User: An arginine sits beside the phosphate-binding loop of this target, a phosphotyrosine protein phosphatase I domain-containing protein from Bacilli.

Target: MRHILFVCTGNTCRSPMAAAILKNKALEGIEVKSAGIFATNGSDASEHAKQVLENNQISCSHRSQPLTGAEVDWADLILTMTGSHKSVIQQHFPQAVEKVFTLKEFSGSGAFDLDVIDPFGGSMMEYEETFRELQQLIDKVIGKINE

Starting minibinder: SRRDELLEYFRERLSDEEFEEFKEFFEKYIGNEELADVLLRIIMEDPDGLENPKEMFDQMKIFFEQ

Predicted starting complex, target first:
């Protein structure tokens, strides 16, 4: 069983979409969660994030949660939306240094842009662009964890 | 410095009482320029809808005090 944890700031936009995308693949031996560096407990995913997922026939039953030491320990792989998230996790949870990567870093090589841009406050179009980017990155993650 | 910028961000947005609490937290947990820089980047560029300064401070406390 491989435990994969997606992390963003609030756990209402990017990381819920990423988690839903990977969960929807229904891969054997993979369990998925998401959390936020500065997340409250129990908030719903943003309306645009839920709508994008629904438009792509992906179910979302998300409730936000803070990133805790328990979730860090649960994870075999931590995939952050940005380099700043990665850096904060590495500094506060030094035990996670070897298993935390940005999503872009883990899925590809040679990219200088390591961040998935926060779509909050944007249009449905911006959320759809983020969703498609997450799909492509997650397809690469799946290929890499099978190596 | 980025530490000064982070302090000023919350000084401008919190009440006097809330800011005194923030200063105590800040001196305890935000000990270097690199950490202050990444926190400012998250706050300014990547909030994911967490824009209320008091809620942001509350979540920072939860994160760092564990």

Expert: Every structure and binding effect discussed here is computed, not measured in a laboratory. Each round modifies the best design so far and is compared with it.

User: Does the binder with Val38→Ala, Asp46→Ala, Asp48→Glu and Phe64→Leu retain, exceed or fall short of the starting design's binding?

Expert: It is predicted to retain it, so the starting design stays. Both aspartates in the binder's loop lose salt bridges to target Arg14, and Glu48 rests against target Phe120 instead. New contacts from helix 3 to target Val88 and Gln91 may compensate.

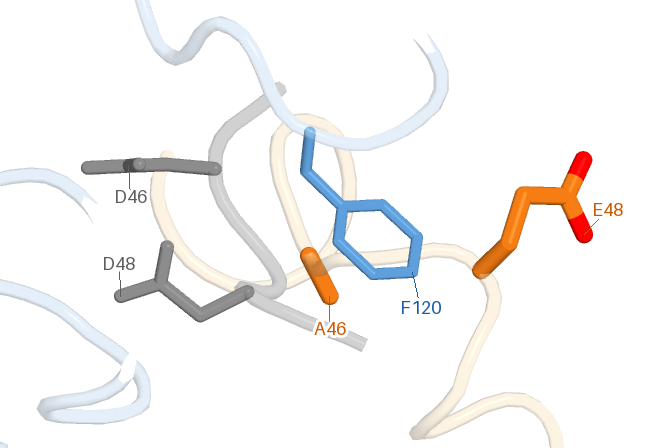
Asp48→Glu and Asp46→Ala near target Phe120, with the old binder overlaid on the new pose, old side chains gray, new ones orange and target residues blue. Dashes in these pictures mark polar contacts in a single prediction; some don't hold up in repeat predictions, and the text doesn't count them.

User: After Glu34→Arg, Ile42→Val, Pro47→Val and Asp48→Leu, how well does it bind?

Expert: Probably far less well. Leucine cannot reproduce Asp48's salt bridge to target Arg14 or its hydrogen bonds to the target backbone at Thr9 and Gly10. In helix 3, the shorter Val42 also loses target Thr9 and His85.

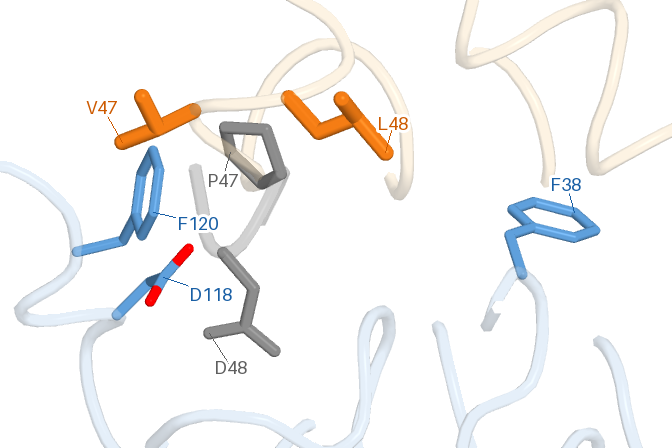
Asp48→Leu and Pro47→Val, overlaid near target Phe38, Asp118 and Phe120.

User: Do Glu34→Asp, Ile42→Leu, Asp48→Ser and Gln66→Arg hurt or help?

Expert: They hurt predicted binding badly. Ser48 gives up the pairing with target Arg14, and the binder's terminal Arg66 loses glutamine's hydrogen bonds to the target backbone at Leu67 and Gly69. Leu42's broader packing apparently cannot make up the difference.

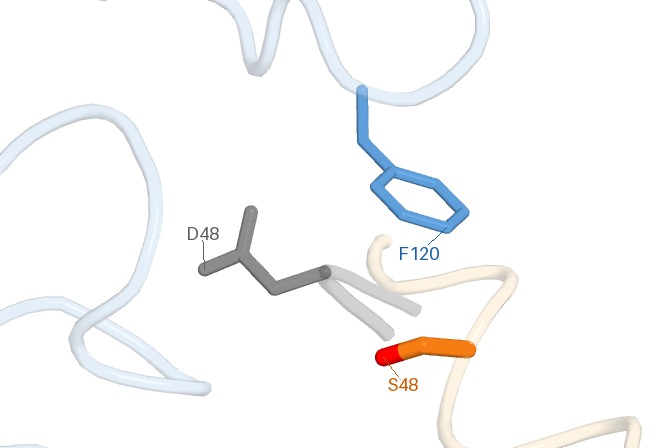
Asp48→Ser, overlaid near target Phe120.

User: How does the variant with Val38→Ala, Arg41→Asp, Glu45→Thr and Leu50→Gly compare?

Expert: Its predicted binding exceeds the start's, making it the best design so far. In helix 3, Asp41 hydrogen-bonds to target Ser84, which arginine only grazed. The smaller Ala38 leaves target Val88, which binder Leu35 and Leu39 now reach, while Gly50 loses target Phe38. The helix may sit more snugly, though no single substitution can take credit. All four carry forward.

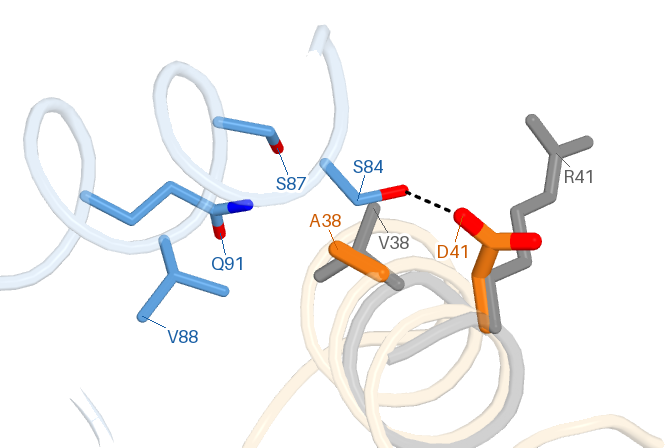
Val38→Ala and Arg41→Asp with target Ser84, Ser87, Val88 and Gln91.

User: How well does it bind after Glu34→Tyr, Asp48→Met and Phe63→His?

Expert: Probably much less well. Met48 lies against target Gly10 and Thr12 but has no charge to offer target Arg14. In helix 4, His63 keeps most of phenylalanine's contacts, but loses target Ile37 and brings polarity into a largely hydrophobic patch.

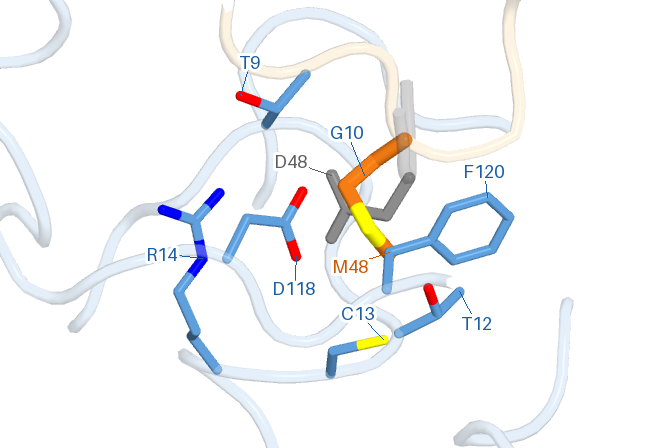
Asp48→Met with target Gly10, Thr12, Arg14 and Phe120.

User: Say whether Glu34→Ala, Leu35→Lys and Asp41→Glu hurt or help.

Expert: They are predicted to hurt. Along helix 3, Ala34 largely withdraws from target Gln91, and Lys35 loses leucine's hydrophobic contact with target Val88. Glu41 keeps its charge but drops the hydrogen bond to target Ser84, perhaps because it is too long.

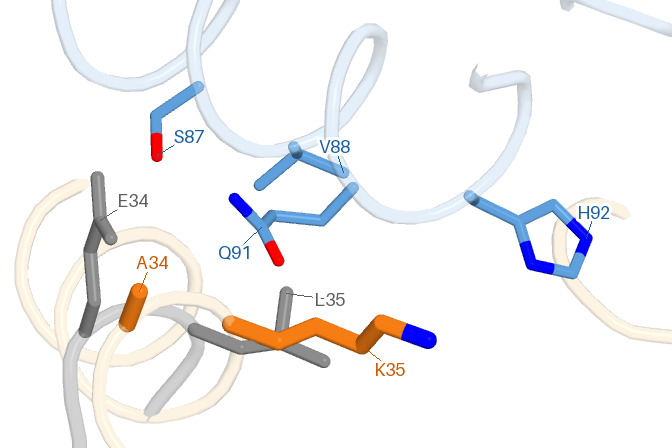
Leu35→Lys and Glu34→Ala with target Ser87, Val88, Gln91 and His92.

User: Where do Asn32→Val, Leu35→Ile and Ile42→Val leave it against the best design so far?

Expert: Far short in predicted binding. Val32 cannot make asparagine's hydrogen bond to target Gln91, Ile35 loses target Val88, and Val42 loses target His85. Side-chain shape and reach may matter even among similar hydrophobic residues.

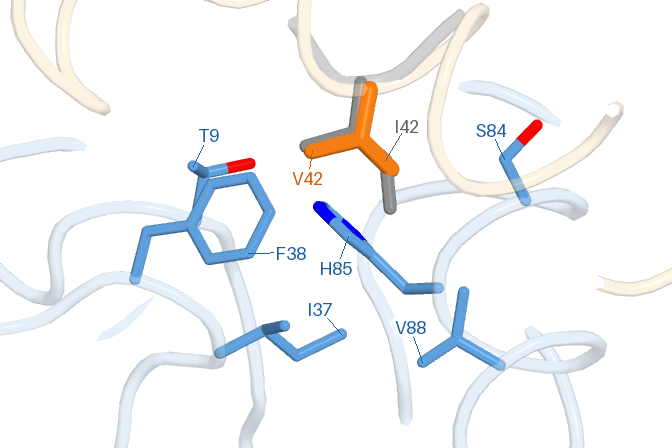
Ile42→Val with target Thr9, Phe38, Ser84 and His85.

User: After Glu34→Trp, Leu35→Met and Phe63→Val, how well does it bind?

Expert: Probably about as well, so nothing is adopted. Val63 keeps target Ile37 and Phe93 but no longer reaches target Leu67, Val88 or His92. Possibly offsetting that, flexible Met35 preserves leucine's packing, and binder Tyr29 meets target His92.

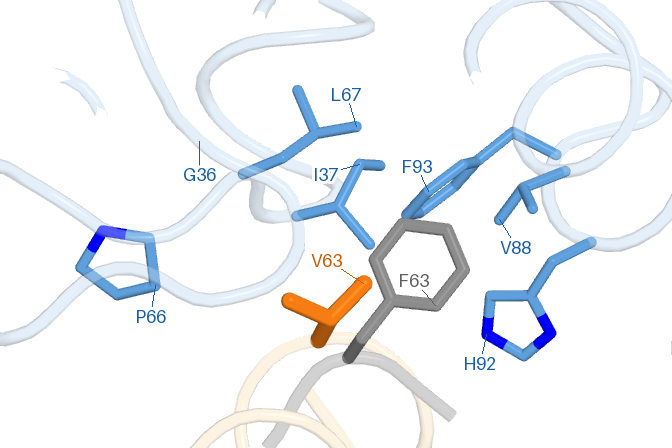
Phe63→Val with target Ile37, Leu67, Val88, His92 and Phe93.

User: Do Leu35→Ser, Asp46→Thr and Pro47→Lys hurt or help?

Expert: They hurt, by prediction. Neutral Thr46 loses the salt bridge to target Arg14, and so does the binder's unchanged Asp48. New hydrogen bonds from Ser35 to target Gln91 and from Lys47 to target Asp118's backbone seem insufficient.

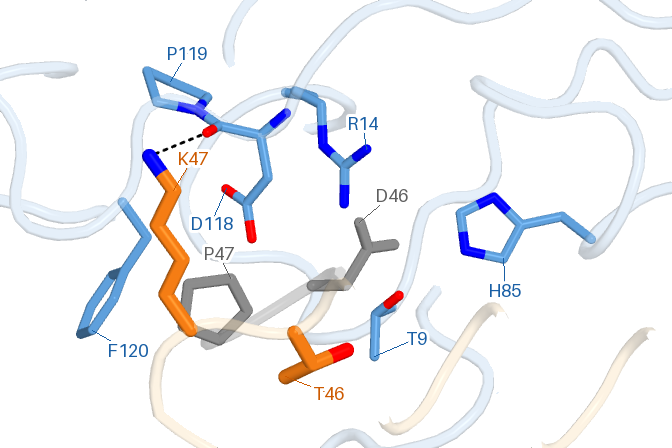
Asp46→Thr and Pro47→Lys with target Thr9, Arg14, Asp118 and Phe120.

User: Does the variant with Ala38→Ser, Asp46→Ala, Pro47→His and Asp48→Glu match, exceed or trail the best design so far?

Expert: It roughly matches it in predicted binding and is not kept. Binder positions 46 to 48 lose all stable contact, including with target Arg14, while Ser38 adds a hydrogen bond to target Ser87. The contacts don't explain why this costs so little.

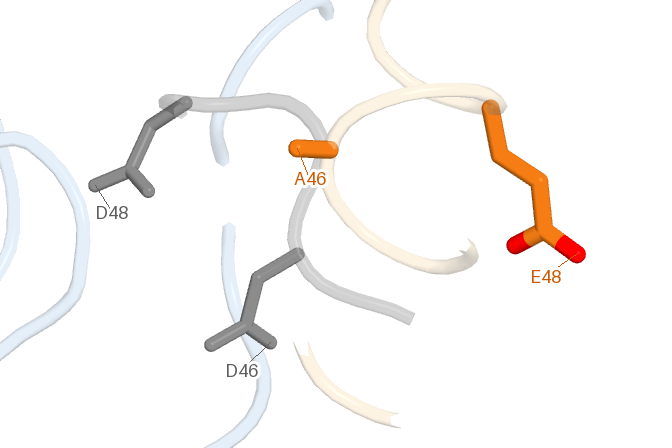
Asp48→Glu and Asp46→Ala, overlaid with no target residue near enough to draw.

User: How well does it bind with Leu35→Ile, Asp46→Asn, Met56→Asn and Phe63→Met?

Expert: Probably less well. Asn46 resembles aspartate without the charge, and loses its hold on target Thr9, Arg14 and His85. Binder Asp48 again parts from target Arg14, suggesting that Asp46 helps position it. Ile35 also loses target Val88, and Met63 target His92.

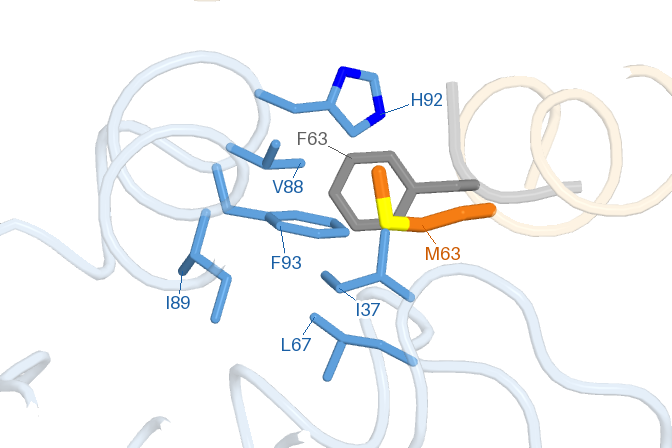
Phe63→Met with target Ile37, Leu67, Val88, His92 and Phe93.

User: Say whether Glu34→Arg, Leu39→Glu, Met56→Phe and Phe64→Asp hurt or help.

Expert: They are expected to hurt greatly. No reliable bound arrangement emerges, so the new contacts are unknown. One possible cause is putting charges where Leu39 covered target Phe38 and Val88, and where Phe64 met target His92.

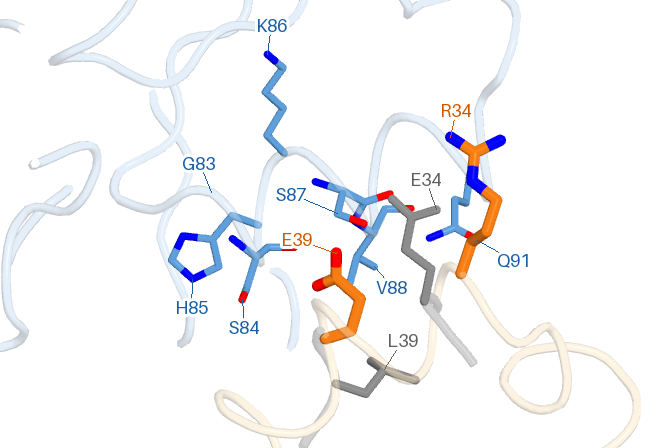
Leu39→Glu and Glu34→Arg, placed on the earlier pose near target Ser84, Val88 and Gln91.

User: How does the Glu34→Gln, Ala38→Leu and Leu39→Lys variant compare?

Expert: Its predicted binding falls far short, again without a trustworthy placement. Binder position 39 may dislike either charge against its hydrophobic partners, and Leu38 might crowd the spot where alanine met target Ser84.

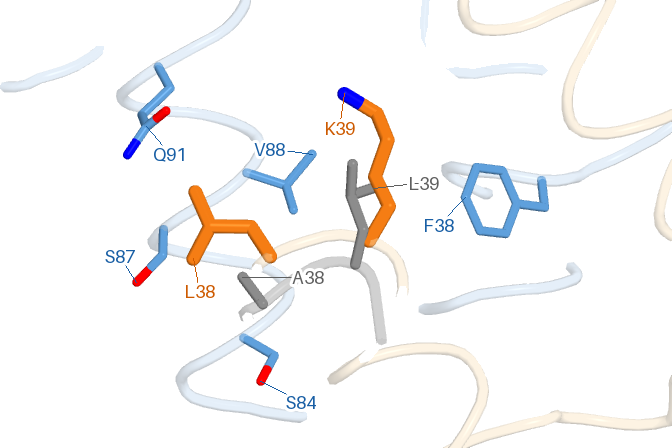
Ala38→Leu and Leu39→Lys with target Phe38, Ser84 and Val88.

User: After Glu34→Tyr, Asp46→Ser and Phe64→Tyr, how well does it bind?

Expert: Probably less well. Ser46 only brushes target Thr9, and both of the binder loop's salt bridges to target Arg14 disappear. That plausibly outweighs Tyr34's new hydrogen bond to target Ser87.

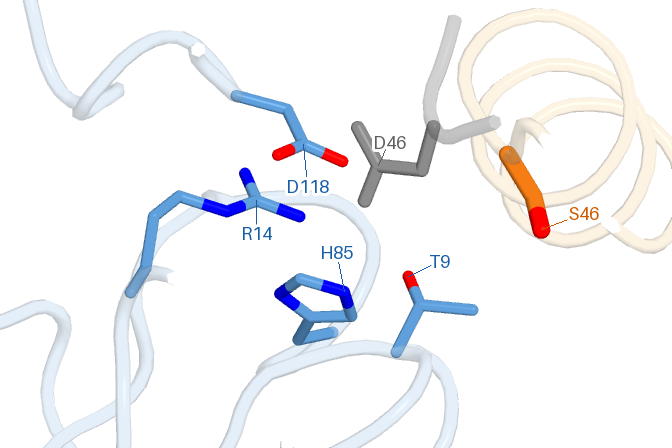
Asp46→Ser with target Thr9, Arg14, His85 and Asp118.

User: Do Leu39→Thr, Glu51→Arg and Gln59→Asn hurt or help?

Expert: They are predicted to help, and all three join the best design so far. Thr39 keeps target Phe38 and releases target Val88, which binder Ile42 picks up. In helix 4, the shorter Asn59 keeps target Phe38 and Ala39 but not Thr40. Binder position 51 makes no lasting contact before or after. Binder Asp48 now nestles against target Thr9 and Gly10, so the smaller side chains may let the loop settle closer.

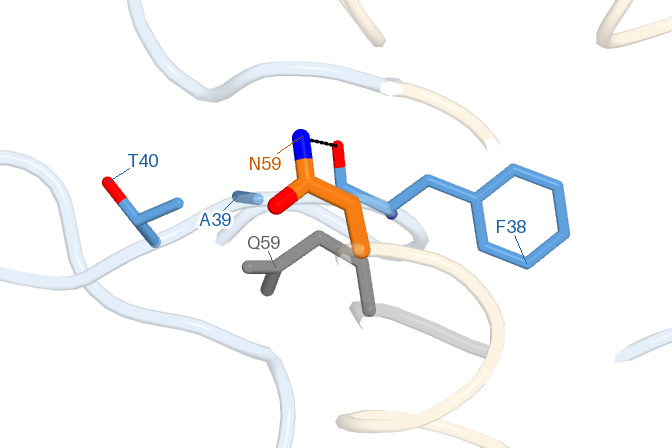
Gln59→Asn with target Phe38, Ala39 and Thr40.

User: With Leu35→Ala, Pro47→Asp and Gln66→Ala, does it retain, exceed or fall short of that design's binding?

Expert: It is predicted to fall far short. Ala66 loses target Thr68 and the hydrogen bonds to the target backbone at Leu67 and Gly69, while Ala35 no longer reaches target Val88. Asp47 also puts a negative charge beside target Asp118, which may be unfavorable.

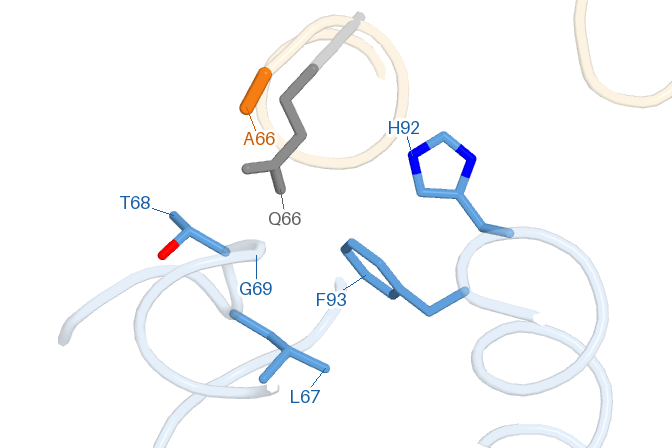
Gln66→Ala with target Leu67, Thr68 and Gly69.

User: How well does it bind after Ala38→Tyr, Asp48→Leu and Met60→Tyr?

Expert: Probably far less well. Leu48 touches only target Phe120, giving up aspartate's polar bonds to target Gly10, Arg14 and Asp118. Bulky Tyr38 meets target Ser87 and Gln91 rather than Ser84, possibly shifting helix 3, while Tyr60 stays on target Phe38.

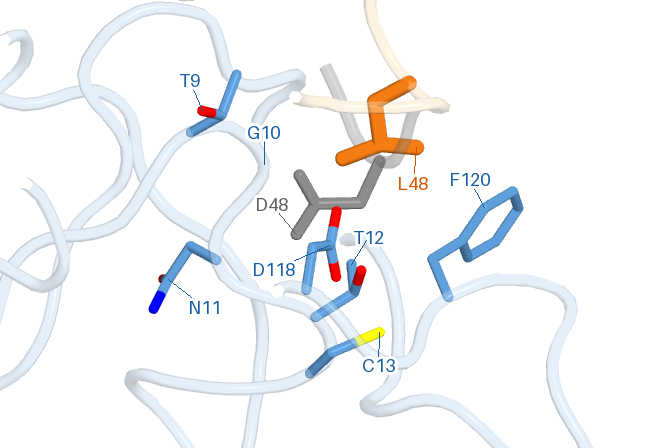
Asp48→Leu with target Thr9, Gly10, Asp118 and Phe120.

User: Which design is best overall?

Expert: The one carrying Val38→Ala, Leu39→Thr, Arg41→Asp, Glu45→Thr, Leu50→Gly, Glu51→Arg and Gln59→Asn. It is predicted to bind far better than the start, with a confidently modelled interface.

Final sequence: SRRDELLEYFRERLSDEEFEEFKEFFEKYIGNEELADATLDIIMTDPDGGRNPKEMFDNMKIFFEQ

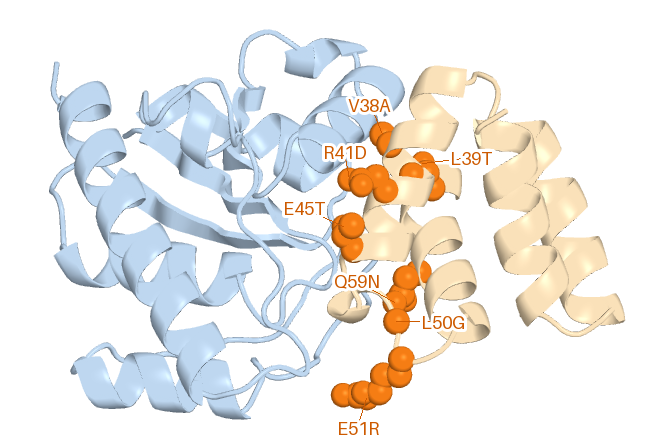
The final complex, with the target pale blue, the binder pale orange and side chains that differ from the start as orange spheres.

User: What does this target want from a binder?

Expert: Substitutions come in groups here, so each preference is an inference. The predictions favor a binder loop with Asp46 and Asp48 facing target Arg14, where carboxylates suit a phosphate-binding site. Every variant with an uncharged residue at 48, or a neutral polar one at 46, fares worse. Yet Ala46 with Glu48 twice holds level, so those salt bridges are not indispensable.

Along helix 3, they favor a small residue at 38 and Asp41 against target Ser84, Ile42 spanning target Phe38 and His85, and leucine or methionine at 35 reaching target Val88, with nearby Asn32 bonding to target Gln91. Uncharged Thr39, Asn59 and Met60 of the binder surround target Phe38. Binder Phe63 fills the hydrophobic patch at target Ile37, Val88 and Phe93, though valine is tolerated in one combination, and binder Gln66 offers an amide to the target backbone.

The predictions argue against a binder with bulk at 38, either charge at 39, valine at 42, or a replacement for glutamine at 66.